# Antibody Fv swaps against 50S ribosomal protein L17

The target is 50S ribosomal protein L17 from Mycoplasma suis: MSYQPRRPLDSARKRMVTRQQCSDLISYGQITTRLSFARTTQRYFEKLITLSKTNDLVSKRKAYSIVLRTSKHTRQELVQKLFEELGKKYQNRKGGYTRLLKTPKGFLVQLV

The starting Fv, numbered sequentially along each chain: VH: QVQLQQPGSELVRPGASVKLSCKASGYDLTKDYAHWVKQRPGQGLEWIGNILTKYDVPNYNEKFKRKATLTVDTSSNTAYMELSSLTSEDSAVYFCTVDEMMYWGQGTSVTVSS VL: DVVMTQTPLSLPVSLGDQASISCRSSQSIESSFLGTSLHWYLQKPGQSPKLLIYKLSNRASGVPDRFSGSGSGTDFTLKISRVEAEDLGVYFCSQSSDFSATFGGGTKLEIK

The predicted pose of the binder on its target:
């Protein structure tokens, strides 16, 4: 009996998944996903945290263009949390804002 | 309105396990963490842990890491807690609570008796 | 871990009195994002805790305006301006984060 392999996601769909996972990281502090998304989400999230360290209008507009709503938070609330909580928390940290753990359910990405 | 349905009571033997349920209606469990809280008779509230239901990721109070296992079935909108290796110290009321602990179930009274 | 210390353990009152219950955290729980995650509950015998005040000072739906919450830093207060018979029971404070929560030890409000 043959299995059909998973179809690769196109770049637009992968970008939307990555944006949602970064938004869920802001909202909930952790996610689970498969390895390929986990690494991409980590890299993109690093850029979001770096952006959040500069508290100006240009950086906030950029964040609004990336962040999506979650079931818990609006886009505005998440951008506010990104700049007022996470950016301050990580102000003196250079990279490594998440850790990656393998679990039975997939790969866990957590804020440090 | 938001309701969390829990069984009223469970009578269990020492050394056994019990799986407690918390069925939500009027609230989608995938919105946020679901929490579990222990209360022994005449005592305060102890946080056992929570579960990020969207991603099925549990977090535990260290005291309960070896006692409790938290799971969720999103298709039935139900959270579960399994308590293992039961002793008399586990006899308590167990609450589920959601939406930043705004809504509480009525609690399940677990009695561990020989 | 954040320890929540509640005083007094018992608060005898006459109906119509003002009551004041204190809750102190072992470390600052103040946050600029969406307010301070400190909550107050009333529990009556044989019942689940009922939310009174969420995020420091917001009254839950259906809670009378005689209940108020305040505080900052590590010191928080629940006030009841005129105690009624329905207000008797055990009051708890709590704090929460994505990864943990803790409760105060409780204050029994009772008729002297």
């Amino acid at each position: 009996m043959s299995y059909q392999p998973r179809r690769p996601l196109d770049s637009a769909r992968k970008r939307m998944v990555t944006r949602q996972q970064c938004s869920d990281l802001i909202s909930y502090g952790q996610i689970t996903t498969r390895l390929s998304f986990a690494r991409t989400t980590q890299r993109y999230f690093e850029k979001l945290i770096t952006l959040s360290k500069t508290n100006d209008l240009v950086s906030k507009r950029k964040a609004y263009s990336i962040v999506l709503r979650t079931s818990k938070h609006t886009r505005q609330e998440l951008v506010q949390k990104l700049f007022e909580e996470l950016g301050k928390k990580y102000q003196n940290r250079k990279g490594g804002y998440t850790r990656l753990l393998k679990t039975p359910k997939g790969f866990l990405v957590q804020l440090v | 309105q938001v309701q969390l349905q829990q069984p009223g009571s469970e009578l269990v033997r020492p050394g056994a396990s019990v799986k407690l349920s918390c069925k939500a209606s009027g609230y989608d469990l995938t919105k946020d963490y679901a929490h579990w809280v222990k209360q022994r008779p005449g005592q305060g509230l102890e946080w056992i842990g929570n579960i990020l239901t969207k991603y099925d990721v549990p977090n535990y109070n260290e005291k309960f890491k070896r006692k409790a296992t938290l799971t969720v079935d999103t298709s039935s909108n139900t959270a579960y807690m399994e308590l293992s290796s039961l002793t008399s110290e586990d006899s308590a009321v167990y609450f589920c609570t959601v939406d930043e602990m705004m809504y509480w179930g009525q609690g399940t009274s677990v009695t561990v008796s020989s | 871990d954040v320890v929540m210390t509640q005083t007094p353990l018992s608060l005898p009152v006459s109906l119509g009195d003002q009551a004041s219950i204190s809750c102190r955290s072992s470390q600052s729980i103040e946050s600029s994002f969406l307010g301070t995650s400190l909550h107050w509950y009333l529990q009556k015998p044989g019942q689940s805790p009922k939310l009174l005040i969420y995020k420091l000072s917001n009254r839950a739906s259906g809670v009378p305006d005689r209940f108020s919450g305040s505080g900052s830093g590590t010191d928080f207060t629940l006030k009841i301006s005129r105690v009624e018979a329905e207000d008797l029971g055990v009051y708890f404070c709590s704090q929460s984060s994505d990864f943990s929560a803790t409760f105060g030890g409780g204050t029994k409000l009772e008729i002297k």

Nothing here rests on measurement; every structure and every effect on binding is predicted.

## Heavy-chain T30->N; light-chain E30->K and L34->F

What do these CDR-H1 and CDR-L1 swaps do to the starting design, our first reference?

Prediction: The mutant is expected to be a much weaker binder. In the reference, heavy-chain T30 grazes target Y28 and S71, light-chain E30 has no stable partner, and light-chain L34 rests against target E77. The mutant cannot be placed reliably, and these modest contacts do not explain why.

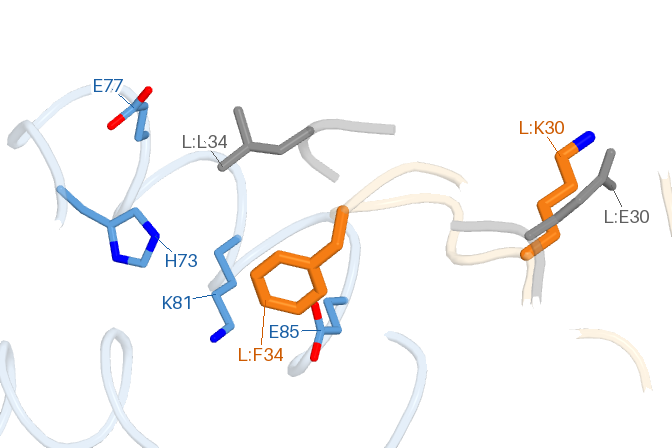
Light-chain L34->F and E30->K overlaid on the reference pose near target H73, E77 and K81, with old side chains gray, new ones orange and target residues blue. Each close-up shows one of several predicted models, with close polar atoms joined by dashes; some don't hold up in repeat predictions, and the text doesn't count them.

## Heavy-chain N59->Q; light-chain D98->I

What follows from a longer amide in CDR-H2 and a hydrophobic residue in CDR-L3?

Prediction: The effect is strongly negative, with no dependable model of the complex. Heavy-chain N59 hydrogen-bonds to Q30 on a target strand, and glutamine may overreach. Light-chain D98 only brushes the target around Y28. Either swap could be responsible.

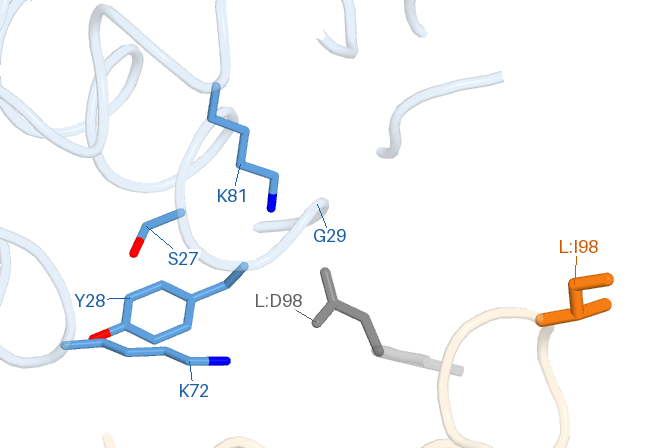
Light-chain D98->I overlaid on the reference pose near target S27, Y28 and G29.

## Heavy-chain Y55->F; light-chain S32->R and F33->P

How does removing a CDR-H2 hydroxyl combine with reshaping CDR-L1?

Prediction: This mutant is predicted to bind far worse, and its placement is uncertain. Phenylalanine cannot make heavy-chain Y55's hydrogen bond to target D24. Proline removes the light-chain F33 ring from target E77, Q80 and K81 and constrains the loop, while neighboring S32 has only marginal contacts to lose.

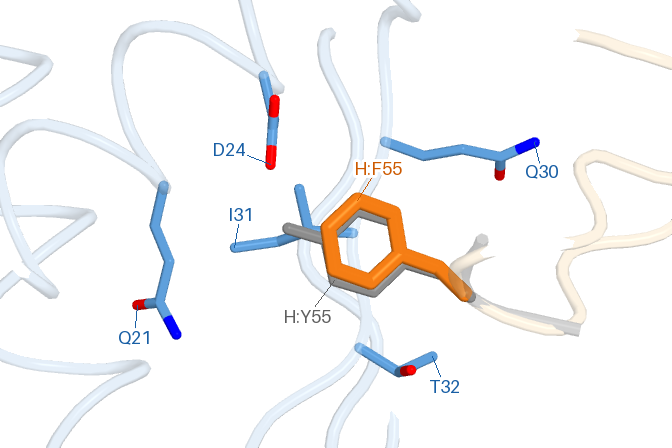
Heavy-chain Y55->F overlaid on the reference pose near target D24, I31 and T32.

## Heavy-chain Y33->F, K54->R and N59->Q

What happens with three conservative swaps across CDR-H1 and CDR-H2?

Prediction: Binding is expected to be far weaker, and no trustworthy pose emerges. Heavy-chain Y33 hydrogen-bonds to target Q30 and the Y28 backbone, which phenylalanine's side chain cannot do. Arginine could preserve heavy-chain K54's salt bridge to target D24, but with different geometry. N59->Q recurs, making it suspect, though it is never tested alone.

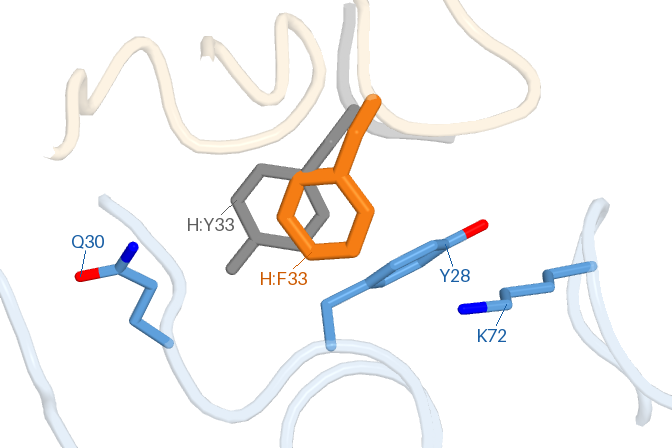
Heavy-chain Y33->F overlaid on the reference pose near target Y28 and Q30.

## Light-chain F33->L and L34->F

What if these CDR-L1 neighbors trade side chains?

Prediction: The mutant is predicted to bind more tightly and becomes the reference. Light-chain L33 keeps target Q80 and K81 but releases E77. Light-chain F34 holds E77 and adds H73 and K81, so the ring probably covers more of the helix and nearby loop from here. The gain comes despite heavy-chain N59 losing its bond to target Q30.

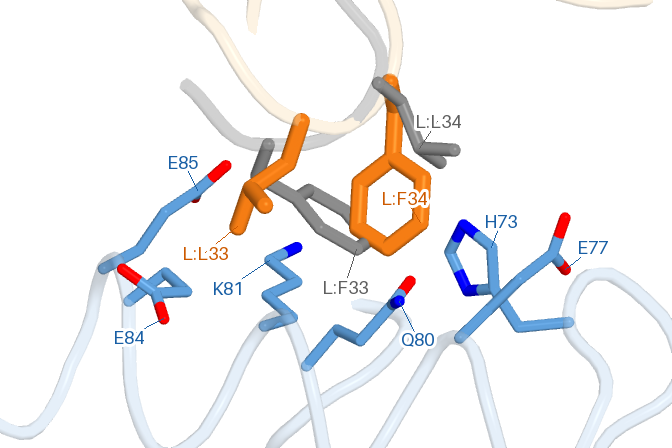
Light-chain F33->L and L34->F beside target H73, E77, Q80 and K81.

## Heavy-chain Y55->T; light-chain L33->F and F99->Y

How does a smaller CDR-H2 residue fare alongside two light-chain aromatic swaps?

Prediction: It is predicted to bind worse. Heavy-chain T55 keeps the backbone bond to target T32 and touches Q30, I31 and L108, but loses D24. Heavy-chain Y33, L52 and V57 also shed packing contacts. Light-chain F33 gains target E84 and a backbone bond to E85, and Y99 bonds to the target G29 backbone, yet these gains apparently fail to compensate.

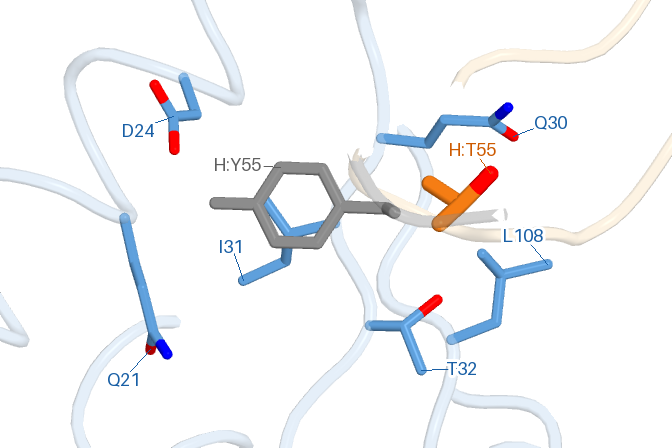
Heavy-chain Y55->T beside target D24, Q30, I31 and T32.

## Heavy-chain Y33->R and E100->D; light-chain E30->K

What comes of adding positive charge to CDR-H1 and CDR-L1 while shortening a CDR-H3 acid?

Prediction: The effect is positive, and all three swaps enter the reference. Heavy-chain R33 gives up tyrosine's packing against target Y28 but preserves the hydrogen bonds to its backbone and to Q30. Heavy-chain D100 loses the salt bridge to target K72, and light-chain K30 remains unengaged. Elsewhere, heavy-chain N59 regains target Q30 and the light-chain L33 backbone bonds to target E85. The benefit may therefore be indirect, and no single swap earns the credit.

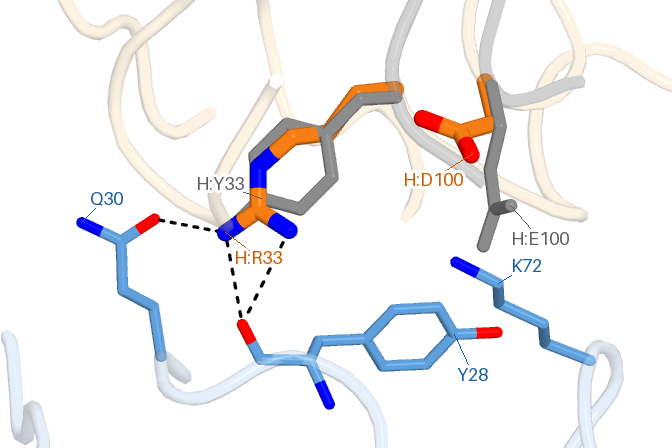
Heavy-chain Y33->R and E100->D beside target Y28, Q30 and K72.

## Heavy-chain T30->N; light-chain T36->S and D98->L

What do these swaps in CDR-H1, CDR-L1 and CDR-L3 contribute?

Prediction: Binding is expected to stay about the same, so the reference stands. Heavy-chain N30 skims target Y28 and S71 as threonine does, and light-chain position 36 stays unengaged. Light-chain L98 settles against target Y28, perhaps offset by light-chain L33 losing target Q80.

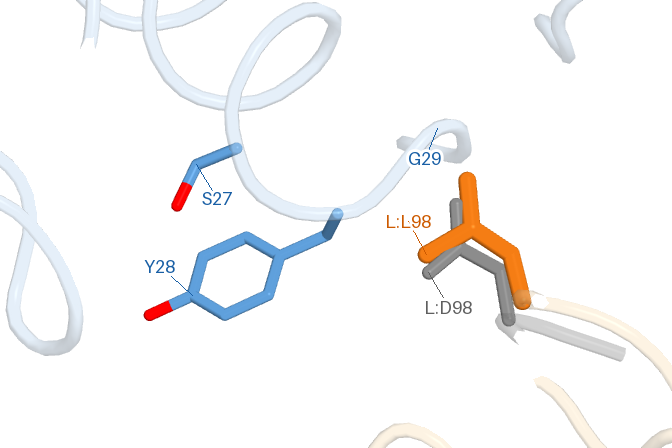
Light-chain D98->L beside target S27, Y28 and G29.

## Heavy-chain L52->I; light-chain L33->V and D98->Y

How do two beta-branched residues and a CDR-L3 ring affect the fit?

Prediction: The mutant is predicted to bind much more weakly, without a credible pose. Heavy-chain L52 lies against target Y28 and Q30, where shape may matter. Valine at light-chain 33 may fall short of target Q80, and tyrosine adds bulk at the lightly engaged position 98. The cause remains unresolved.

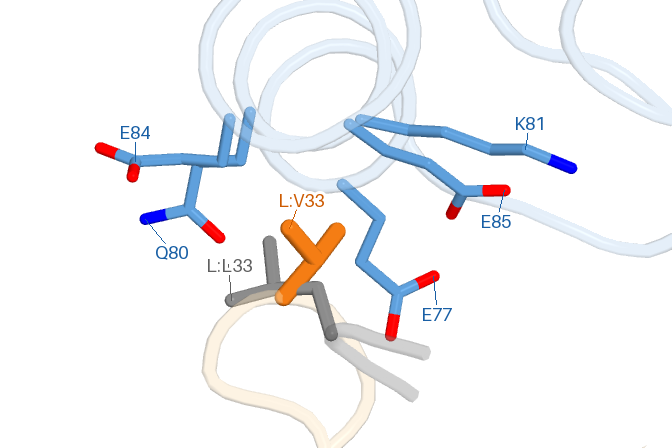
Light-chain L33->V beside target Q80, K81 and E85.

## Heavy-chain Y55->L; light-chain F34->L

What results when leucine replaces rings in CDR-H2 and CDR-L1?

Prediction: A much weaker binder is expected, and its position on the target is unclear. Leucine cannot reproduce heavy-chain Y55's hydrogen bond to target D24. It also offers less surface than light-chain F34 to target H73, E77 and K81, so both patches plausibly suffer.

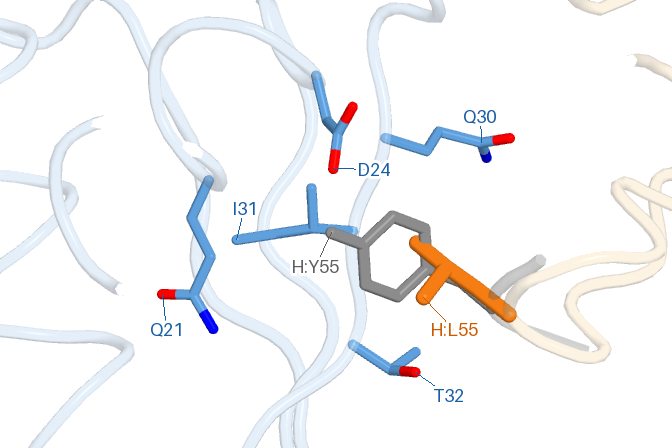
Heavy-chain Y55->L overlaid on the reference pose near target D24, I31 and T32.

## Light-chain S31->D, L33->K and F34->Y

How does a more polar CDR-L1 fare?

Prediction: The effect is large and negative, leaving no reliable pose. Light-chain S31 has no lasting contact to lose. Lysine at 33 brings positive charge near target K81, and tyrosine at 34 adds a hydroxyl that may not fit around target H73, E77 and K81. Both explanations are tentative.

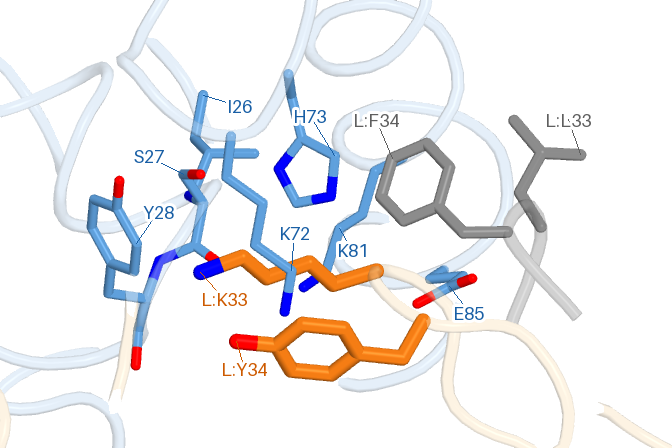
Light-chain L33->K and F34->Y overlaid on the reference pose near target H73, K81 and E85.

## Heavy-chain D32->E; light-chain S32->D and L33->D

What do a longer CDR-H1 acid and two new CDR-L1 acids do?

Prediction: This mutant is predicted to bind far worse and cannot be positioned with confidence. In the reference, light-chain S32 and the L33 backbone hydrogen-bond to target E85, so aspartates here would probably be repelled. Lengthening heavy-chain D32 might also disturb its salt bridge to target K72.

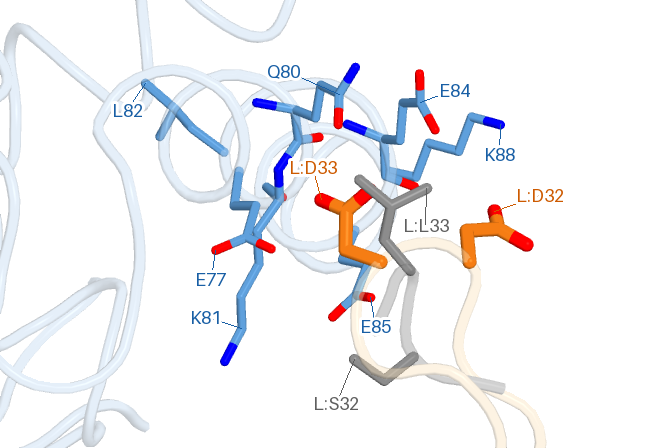
Light-chain S32->D and L33->D overlaid on the reference pose near target K81, E84 and E85.

## Heavy-chain D56->N; light-chain S31->I

What follows from neutralizing a CDR-H2 acid and enlarging a CDR-L1 serine?

Prediction: The effect is roughly neutral, and neither swap is kept. Heavy-chain N56 trades the salt bridge to target K105 for a glancing contact, while light-chain I31, like serine, finds no stable partner. This bridge to a target loop seems to contribute little.

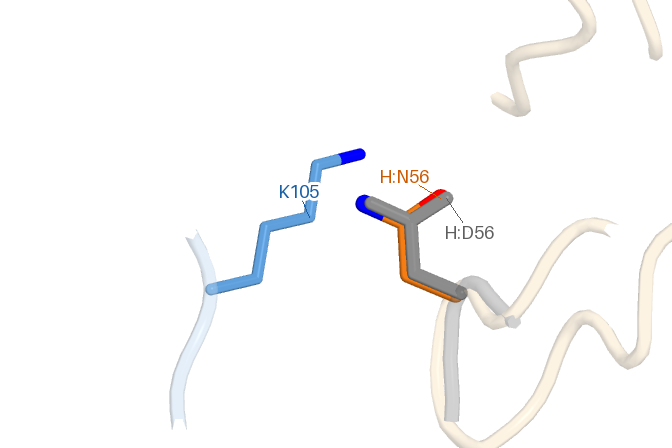
Heavy-chain D56->N beside target K105.

## Heavy-chain L52->I and Y55->F

How does CDR-H2 respond to a leucine isomer and a ring without its hydroxyl?

Prediction: The mutant is expected to be a far weaker binder. Heavy-chain I52 keeps target Y28 and Q30. F55 touches target D24, Y28 and I31 and keeps its backbone bond to T32, but the D24 hydrogen bond is gone. Heavy-chain R33 also loses target Q30, and light-chain L33 loses target E85. With much of the packing retained, lost hydrogen bonds are the likelier cause, although I52 may contribute.

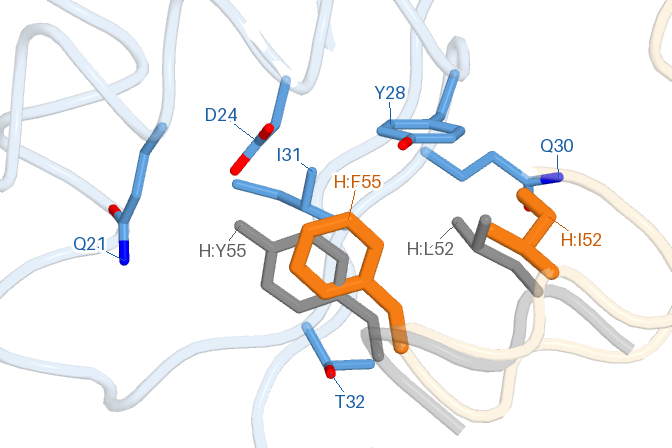
Heavy-chain L52->I and Y55->F beside target D24, Y28, Q30 and I31.

## Heavy-chain T53->V; light-chain L33->I and L56->I

What do aliphatic swaps in CDR-H2, CDR-L1 and CDR-L2 bring?

Prediction: The mutant is predicted to bind more tightly and becomes the reference. Light-chain I33 keeps target Q80 and the backbone bond to E85 while adding K81 and E84, probably by fitting the carbon-rich stems of these helix side chains. Heavy-chain position 53 and light-chain position 56 have no persistent target contacts before or after, though indirect effects remain possible.

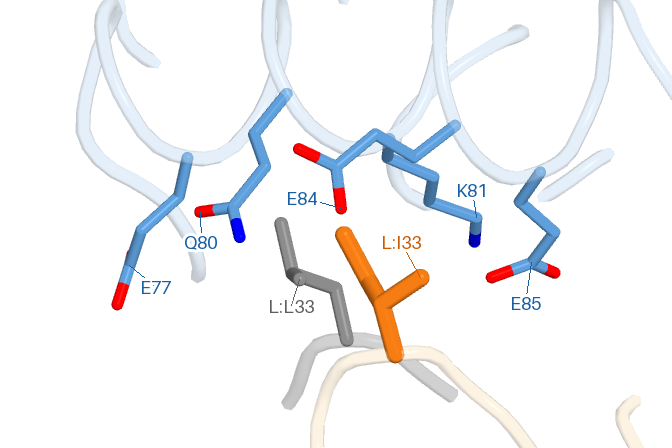
Light-chain L33->I beside target Q80, K81, E84 and E85.

## The final design

This last mutant is the best overall, predicted to bind far better than the start, with a confidently modelled interface. It carries heavy-chain Y33->R, T53->V and E100->D, and light-chain E30->K, F33->I, L34->F and L56->I.

Its sequence: VH: QVQLQQPGSELVRPGASVKLSCKASGYDLTKDRAHWVKQRPGQGLEWIGNILVKYDVPNYNEKFKRKATLTVDTSSNTAYMELSSLTSEDSAVYFCTVDDMMYWGQGTSVTVSS VL: DVVMTQTPLSLPVSLGDQASISCRSSQSIKSSIFGTSLHWYLQKPGQSPKLLIYKISNRASGVPDRFSGSGSGTDFTLKISRVEAEDLGVYFCSQSSDFSATFGGGTKLEIK

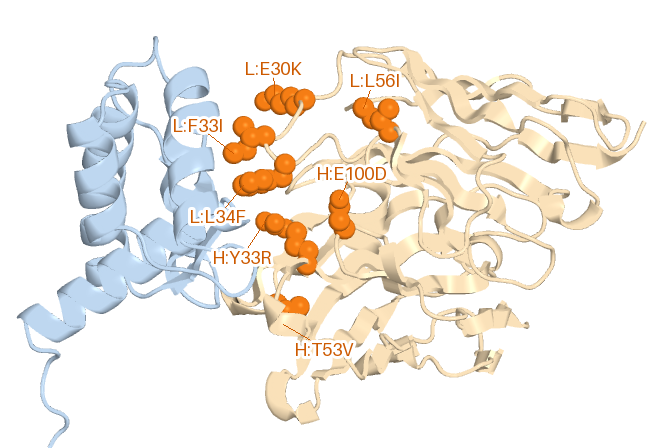
The final complex, with the target pale blue, the binder pale orange and side chains that differ from the start as orange spheres.

## What this target wants

Around target D24, Y28 and the Q30–T32 strand, the predictions favor hydrogen bonds supported by packing. Keep heavy-chain Y55, whose hydroxyl reaches D24: every mutant replacing it is predicted to bind worse, although each carries other swaps too. Heavy-chain 33 suits a long hydrogen-bond donor such as arginine or tyrosine. The favored designs also retain heavy-chain L52, K54 and N59, with heavy-chain V57 and light-chain F99 against the target's strands.

Along the target's E77–E85 helix, the predictions favor hydrophobic side chains despite the charged surface: isoleucine at light-chain 33 and phenylalanine at 34. Acids at light-chain 32 and 33, and proline, valine or lysine at 33, appear only in mutants predicted to bind much worse and are best avoided.

Salt bridges seem unequal in value. The favored designs keep heavy-chain D32 paired with target K72, whereas the bridges from heavy-chain E100 and D56 look dispensable in the predictions.